Designing a minibinder for an Actinomycetota DNA polymerase

How does a small protein grip a surface that mixes exposed backbone, greasy side chains and charge? Backbone groups need hydrogen bond partners, hydrophobic patches need cover, and charged groups are costly to pull out of water. This site on a DNA-directed DNA polymerase from Actinomycetota presents all three.

The target sequence, which may be a single domain of the enzyme, is: MAALADNAAVRRILHVDMNAFFVACELLRRPELVGRPVVVGGSAQRGVVAAASYEARQFGVKSAMASAQAHRLCPHAVFLDGDHDFYGEISGRVFEVFHHFTPLVEGLSLDEAFLHVTGAQRIFGVASEIARQVRDAVRDGADLLDLM

The starting minibinder, 71 residues long, is: SLEIVGKGPDYAILRDKDGDILIPIFTENFMKKLQKIAKESGKTLSEVVRSFKRNPDYFNIEEFREKFLSQ

A model of the two together, with the target as the first chain:
Amino acid sequence: MAALADNAAVRRILHVDMNAFFVACELLRRPELVGRPVVVGGSAQRGVVAAASYEARQFGVKSAMASAQAHRLCPHAVFLDGDHDFYGEISGRVFEVFHHFTPLVEGLSLDEAFLHVTGAQRIFGVASEIARQVRDAVRDGADLLDLM
Amino acid sequence: SLEIVGKGPDYAILRDKDGDILIPIFTENFMKKLQKIAKESGKTLSEVVRSFKRNPDYFNIEEFREKFLSQ
Repeated sequence: MAALADNAAVRRILHVDMNAFFVACELLRRPELVGRPVVVGGSAQRGVVAAASYEARQFGVKSAMASAQAHRLCPHAVFLDGDHDFYGEISGRVFEVFHHFTPLVEGLSLDEAFLHVTGAQRIFGVASEIARQVRDAVRDGADLLDLM
Repeated sequence: SLEIVGKGPDYAILRDKDGDILIPIFTENFMKKLQKIAKESGKTLSEVVRSFKRNPDYFNIEEFREKFLSQ
């Protein structure tokens, strides 16, 4: 079963979203936070979690959770208010990477898109191989791997 | 590497074990089914896709629809 390659002639839309995107952006500028529980969104007292690092999620912190609850679950978490302009800049670089593979990019948010890859297949392979290449290119092209 | 963790006639869900990432790949027809569920539920397409890709019953879109609409 070449499950990843198979019905490539029919499967032509990728859904891409980036877990903990806001945290990944913050770590680019604050490498001292790598490996620590980090929460973007609100403060220990108010607001809503927009993103949480892997470490914070191990304590049960989740997106859309009240930040006060996140603080109770993970008292040592570093809370960052957020920088939407900066995240938009990084997102722009990520979307440029998507456009390397296909002109047909349907953005849903800063960190989420559908990629219509029918035309890309003759250059980049079947949809599953395109998915792998997109993942790798985002890591390299947005500099996320270099600081994480 | 990527491996399939869910599959049906019109979709597959790929997982990157190293990053705990789920990457759905769809036909256009399947995308239309998800769009219809979003319209019926009043939820965004993003919410529907995110819920679907994490559903252990991936291959039964009608059961997914019934569960999703009942929320």

All structures and outcomes here are computed from models of the interface, and none is measured. Each round mutates the best design so far, called the baseline. At the start, the binder's third strand pairs with the target strand carrying I13 and H15, while its second helix lies over target D17, E112 and F114.

Round 1 tries P24→H and S46→T, and predicted affinity comes out far behind the baseline. In the third strand, histidine keeps proline's backbone hydrogen bond with target H15 but loses its packing there. In the second helix, threonine trades a hydrogen bond to target E112 for contact with target L108. The binder also shifts, so the blame is hard to divide.

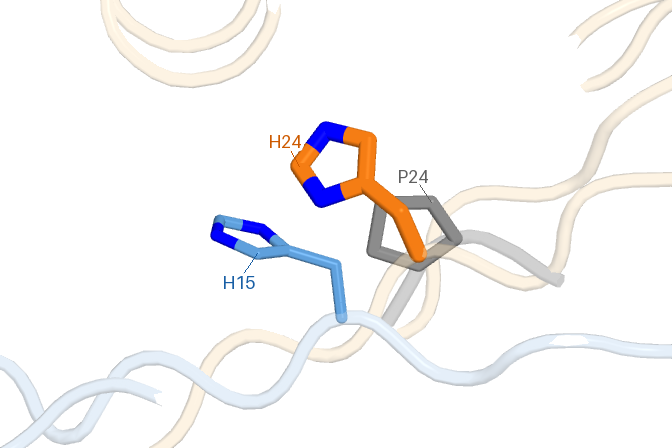
P24→H beside target H15, with the old side chain gray, the new one orange and the target's residues blue. Here and below, any dashes link polar atoms that lie close in one sampled model; the text follows the consensus of the predictions, so the two can differ.

Following T27→Y and E28→M in round 2, the modelled complex is much less stable. The loop threonine rests on target V10, and the first-helix glutamate grazes target I13. Their bulkier, greasier replacements leave no reliable binding arrangement to inspect.

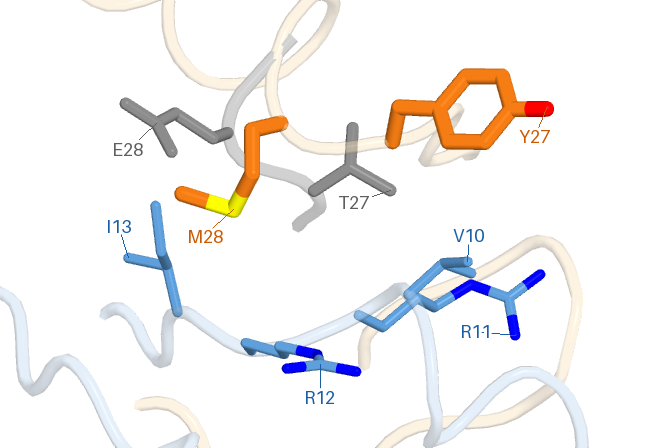
T27→Y and E28→M laid onto the earlier pose, near target V10, R11, R12 and I13.

In round 3, Y11→L and L14→Y in the second strand seem strongly unfavorable to predicted binding. Binder position 11 loses its backbone hydrogen bond to target R11, and binder G8 and A12 lose hold of that arginine too. The new tyrosine simply takes over leucine's contact with target S128, apparently offering little in return.

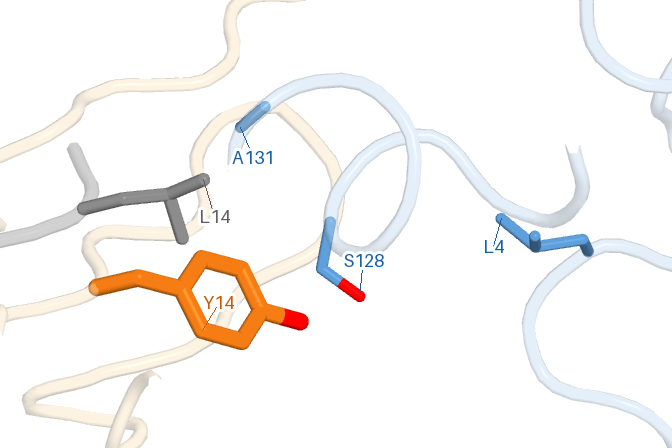
L14→Y near target L4, S128 and A131.

Round 4 brings P24→N and L45→I, and computed affinity falls behind. Isoleucine preserves the second helix's contact with target F114. Asparagine keeps the backbone bond with target H15 but gives up proline's packing, and the binder shifts.

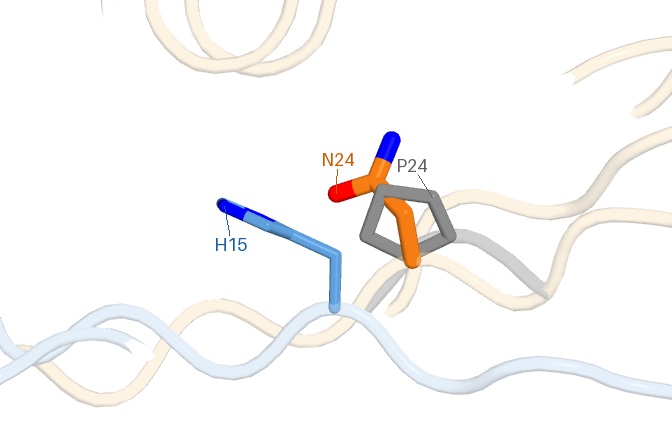
P24→N beside target H15.

After P24→L and I25→L in round 5, the complex is predicted to be more stable, and this becomes the baseline. Binder I25 touches target R11, L14 and A127; leucine, branching farther from the backbone, leaves R11 and adds target L4, R12 and S128. The binder shifts, and its D20 and L22 form backbone bonds with target N19 and D17. Round 1 also gains those bonds and loses proline's packing, so the leucines themselves may make the difference.

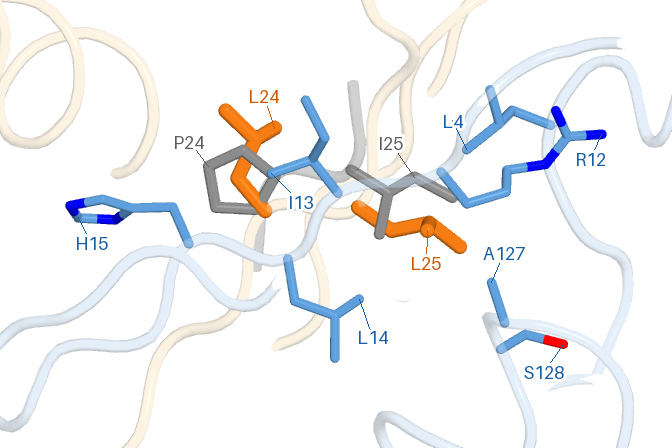
I25→L and P24→L among target L4, R12, L14, H15, A127 and S128.

Round 6's P9→L and I23→L appear unfavorable to modelled binding. Binder loop position 9 loses a backbone bond with target A5. In the third strand, leucine still meets target L14 and A131 but misses V16, suggesting that shape matters even between isomers.

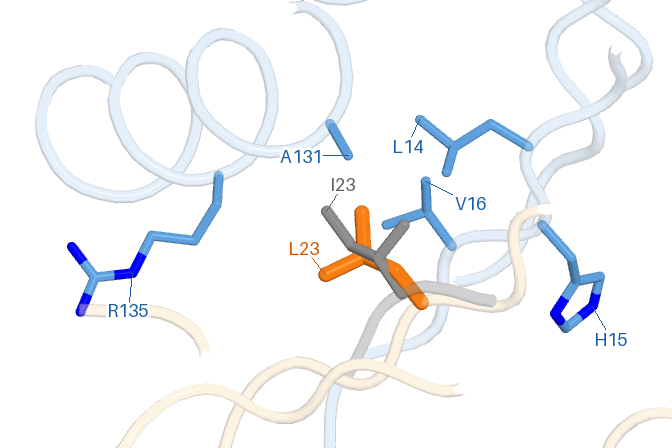
I23→L near target L14, V16 and A131.

With L2→R and L24→H in round 7, expected affinity trails far behind. Binder L2, near the chain's start, lies against target A131, R132 and R135. Arginine finds no lasting contact there, plausibly because like charges repel. Histidine retains the backbone bond with target H15, but nearby binder F26 comes away from target I13 and F114.

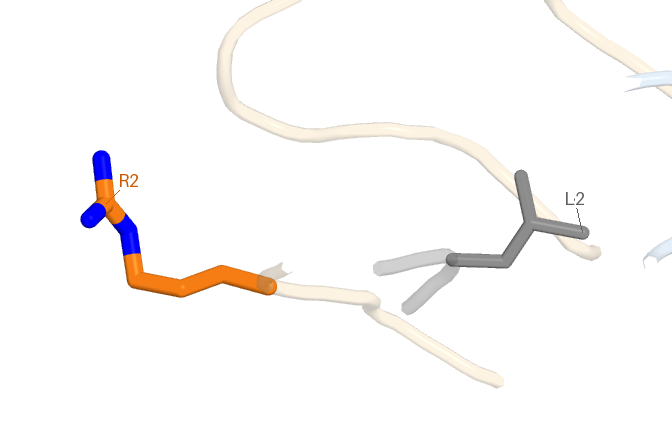
L2→R, with the old binder laid onto the new pose and no target residue close enough to draw.

Following L24→N and L25→F in round 8, the predicted complex is far less stable. These strand positions normally pair with target H15 and nestle against target L14 and A127, but the variant cannot be placed with confidence. The phenyl ring may be too large, though asparagine could also contribute.

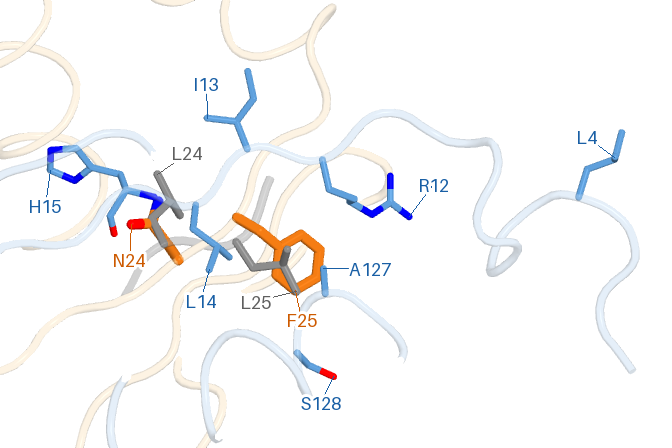
L25→F and L24→N with target L4, L14, H15 and A127.

In round 9, Y11→R and K53→P look very unfavorable to computed binding. Binder Y11 only brushes target L4, whereas K53 hydrogen bonds to target H15 and forms a salt bridge with target D17. Proline cannot do either job and may distort the second helix. No dependable pose emerges.

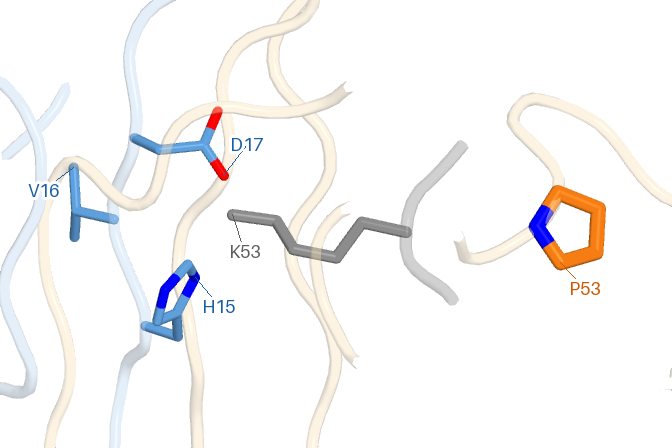
K53→P laid onto the earlier pose, by target H15, V16 and D17.

Round 10 tests L24→A and R50→K, and predicted affinity comes out about even, so the baseline stays. Alanine maintains the backbone bond with target H15, which needs no large side chain. In the second helix, lysine keeps arginine's salt bridge with target E112 but drops the one with D17.

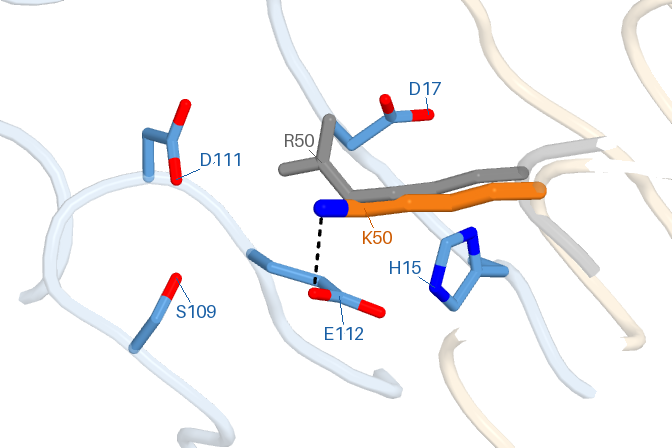
R50→K near target H15, D17 and E112.

After the loop mutations L22→D and T27→E in round 11, the modelled complex is about equally stable, and neither is kept. Aspartate gains a hydrogen bond to target N19, and glutamate a salt bridge with target R12. Placing a negative charge beside target D17 may cancel those gains.

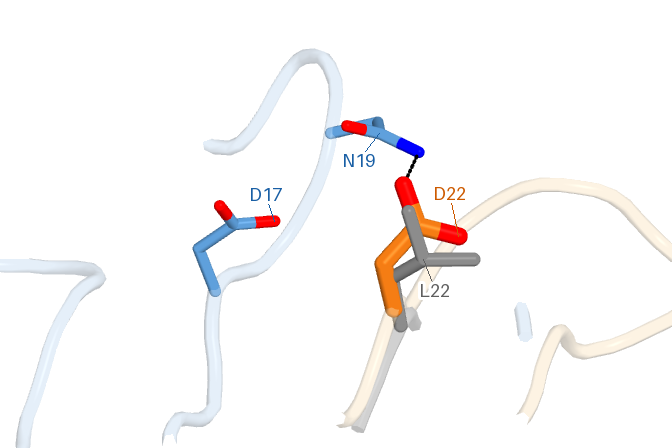
L22→D beside target D17 and N19.

Round 12's A12→M and L22→P seem favorable to predicted binding, and both are carried forward. From the second strand, the longer methionine packs against target L4, which alanine hardly reaches. Proline replaces a backbone bond to target D17 with packing, and may stiffen the loop entering the third strand. Either could account for the gain.

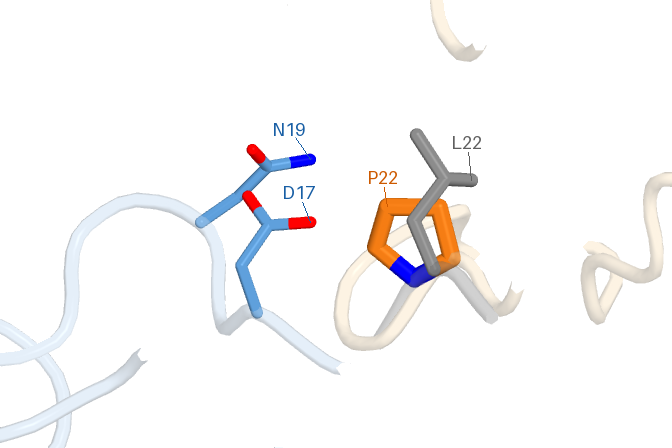
L22→P beside target D17 and N19.

With L2→Q and D20→N in round 13, computed affinity comes out ahead, giving a new baseline. Glutamine still lies against target R132, and hydrogen bonds to target R135 and the backbone of S128 and R132. A neutral amide can both donate and accept hydrogen bonds, which may suit this arginine-rich helix. At binder loop position 20, asparagine keeps the backbone bond with target N19 but leaves target M148.

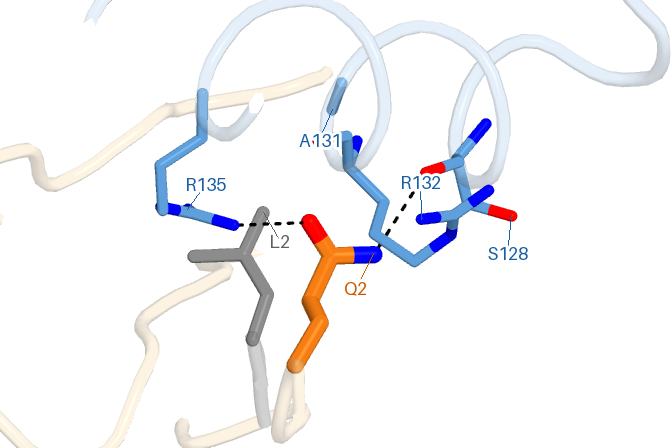
L2→Q among target S128, A131, R132 and R135.

Following N20→Q and L25→S in round 14, predicted stability is about the same, and the baseline stands. Glutamine holds the backbone bond with target N19 and regains target M148, while serine gives up leucine's packing around target L14 and A127. The contacts do not readily explain why this costs so little.

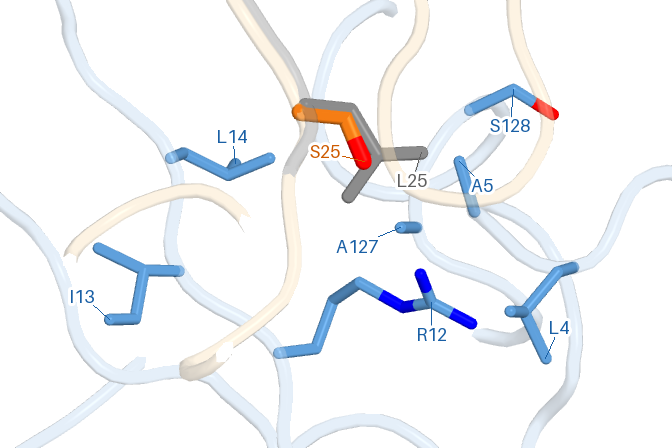
L25→S among target L4, R12, L14, A127 and S128.

In round 15, P9→V and I23→P appear highly unfavorable to modelled binding. Binder P9 only skims target A3 and L4, but I23 sits against target L14, V16, A131 and R135. The variant has no trustworthy pose, and a proline disrupting that well-packed strand is the likelier cause.

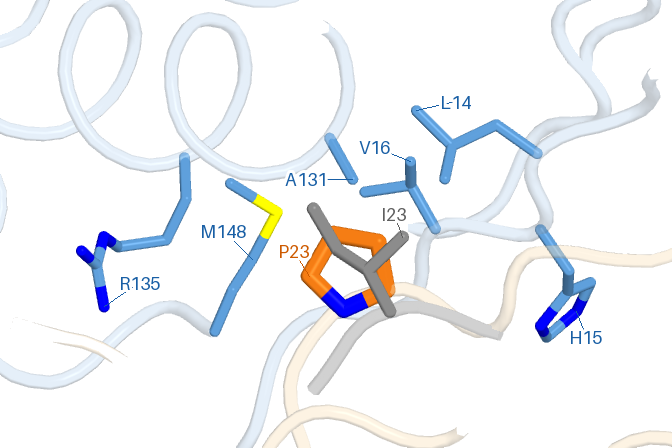
I23→P with target L14, V16, A131 and R135.

Round 16 makes Q2→A and L14→I, and expected affinity lands far behind. Alanine still touches target R132 but loses glutamine's hydrogen bonds. Isoleucine stays against target S128, yet the backbone bonds from binder positions 14 and 21 to target R135 disappear. This suggests that the polar network along the target helix matters.

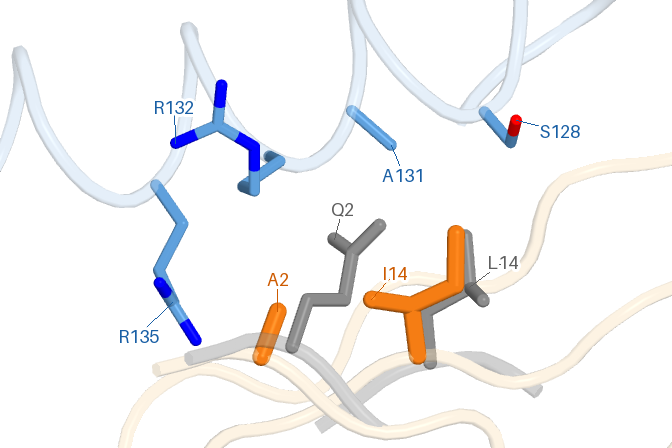
Q2→A and L14→I near target S128, A131, R132 and R135.

After E28→Y and V49→Q in round 17, the computed complex is much less stable. Tyrosine rests on target R11 as glutamate does. Glutamine, in the second helix, adds a hydrogen bond to target H15 and contact with target F114, while binder M31 loses touch with that ring. Burying a polar amide there may cost more than the new bond repays.

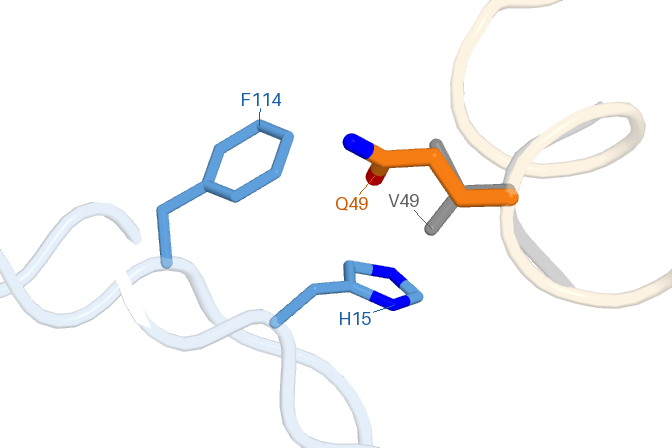
V49→Q beside target H15 and F114.

Round 18's D10→A and K53→Y look unfavorable to predicted binding. Binder loop position 10 scarcely meets the target either way. Tyrosine hydrogen bonds to target D17 but forfeits lysine's salt bridge and its contacts with target H15, the more probable source of the loss.

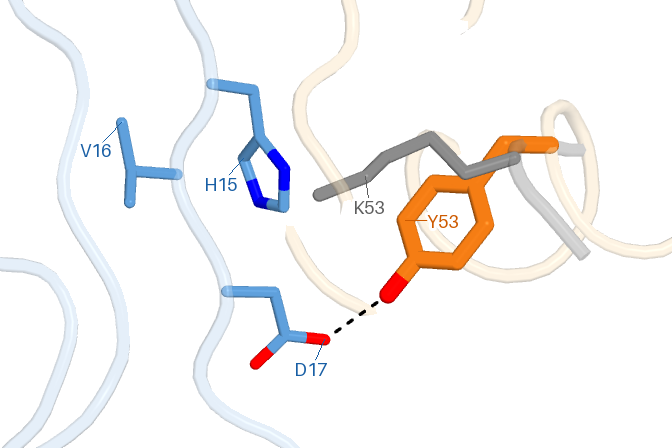
K53→Y by target H15, V16 and D17.

The best design overall comes from round 13, carries L2→Q, A12→M, D20→N, L22→P, P24→L and I25→L, and is predicted to bind far better than the start, with a confidently modelled interface.

Its sequence is: SQEIVGKGPDYMILRDKDGNIPILLFTENFMKKLQKIAKESGKTLSEVVRSFKRNPDYFNIEEFREKFLSQ

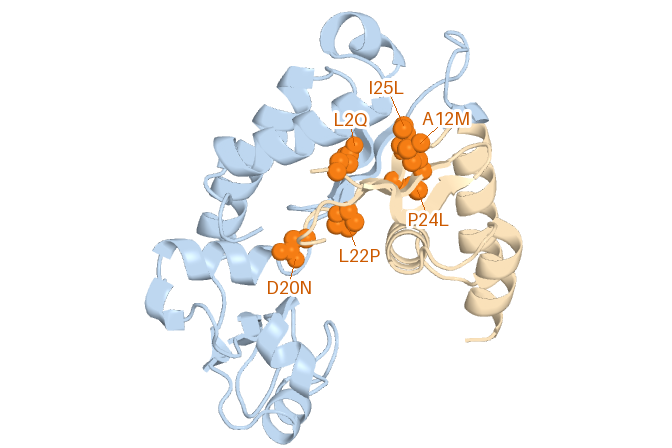
The final complex, with the target pale blue, the binder pale orange and side chains that differ from the start as orange spheres.

For this target, the predictions favor backbone pairing flanked by hydrophobic packing. Binder N20, L24 and F26 pair with target N19, H15 and I13. Binder I23 fits between the target's strand and helix, M12 reaches target L4, and binder F26, M31 and L45 cover target F114. Around this core, the models prefer a neutral hydrogen bonder at binder position 2, facing the target's arginines, and positive side chains at binder positions 50 and 53, facing target E112 and D17. Alanine at binder position 24 and serine at 25 appear tolerated, and proline suits the loop at 22.

Because mutations come in pairs, the warnings are inferences. The predictions argue against giving the binder arginine or alanine at position 2, leucine or proline at 23, histidine or asparagine at 24, an aromatic ring at 25, bulkier nonpolar or aromatic residues at 27 and 28, a polar amide at 49, or proline or tyrosine in place of the lysine at 53.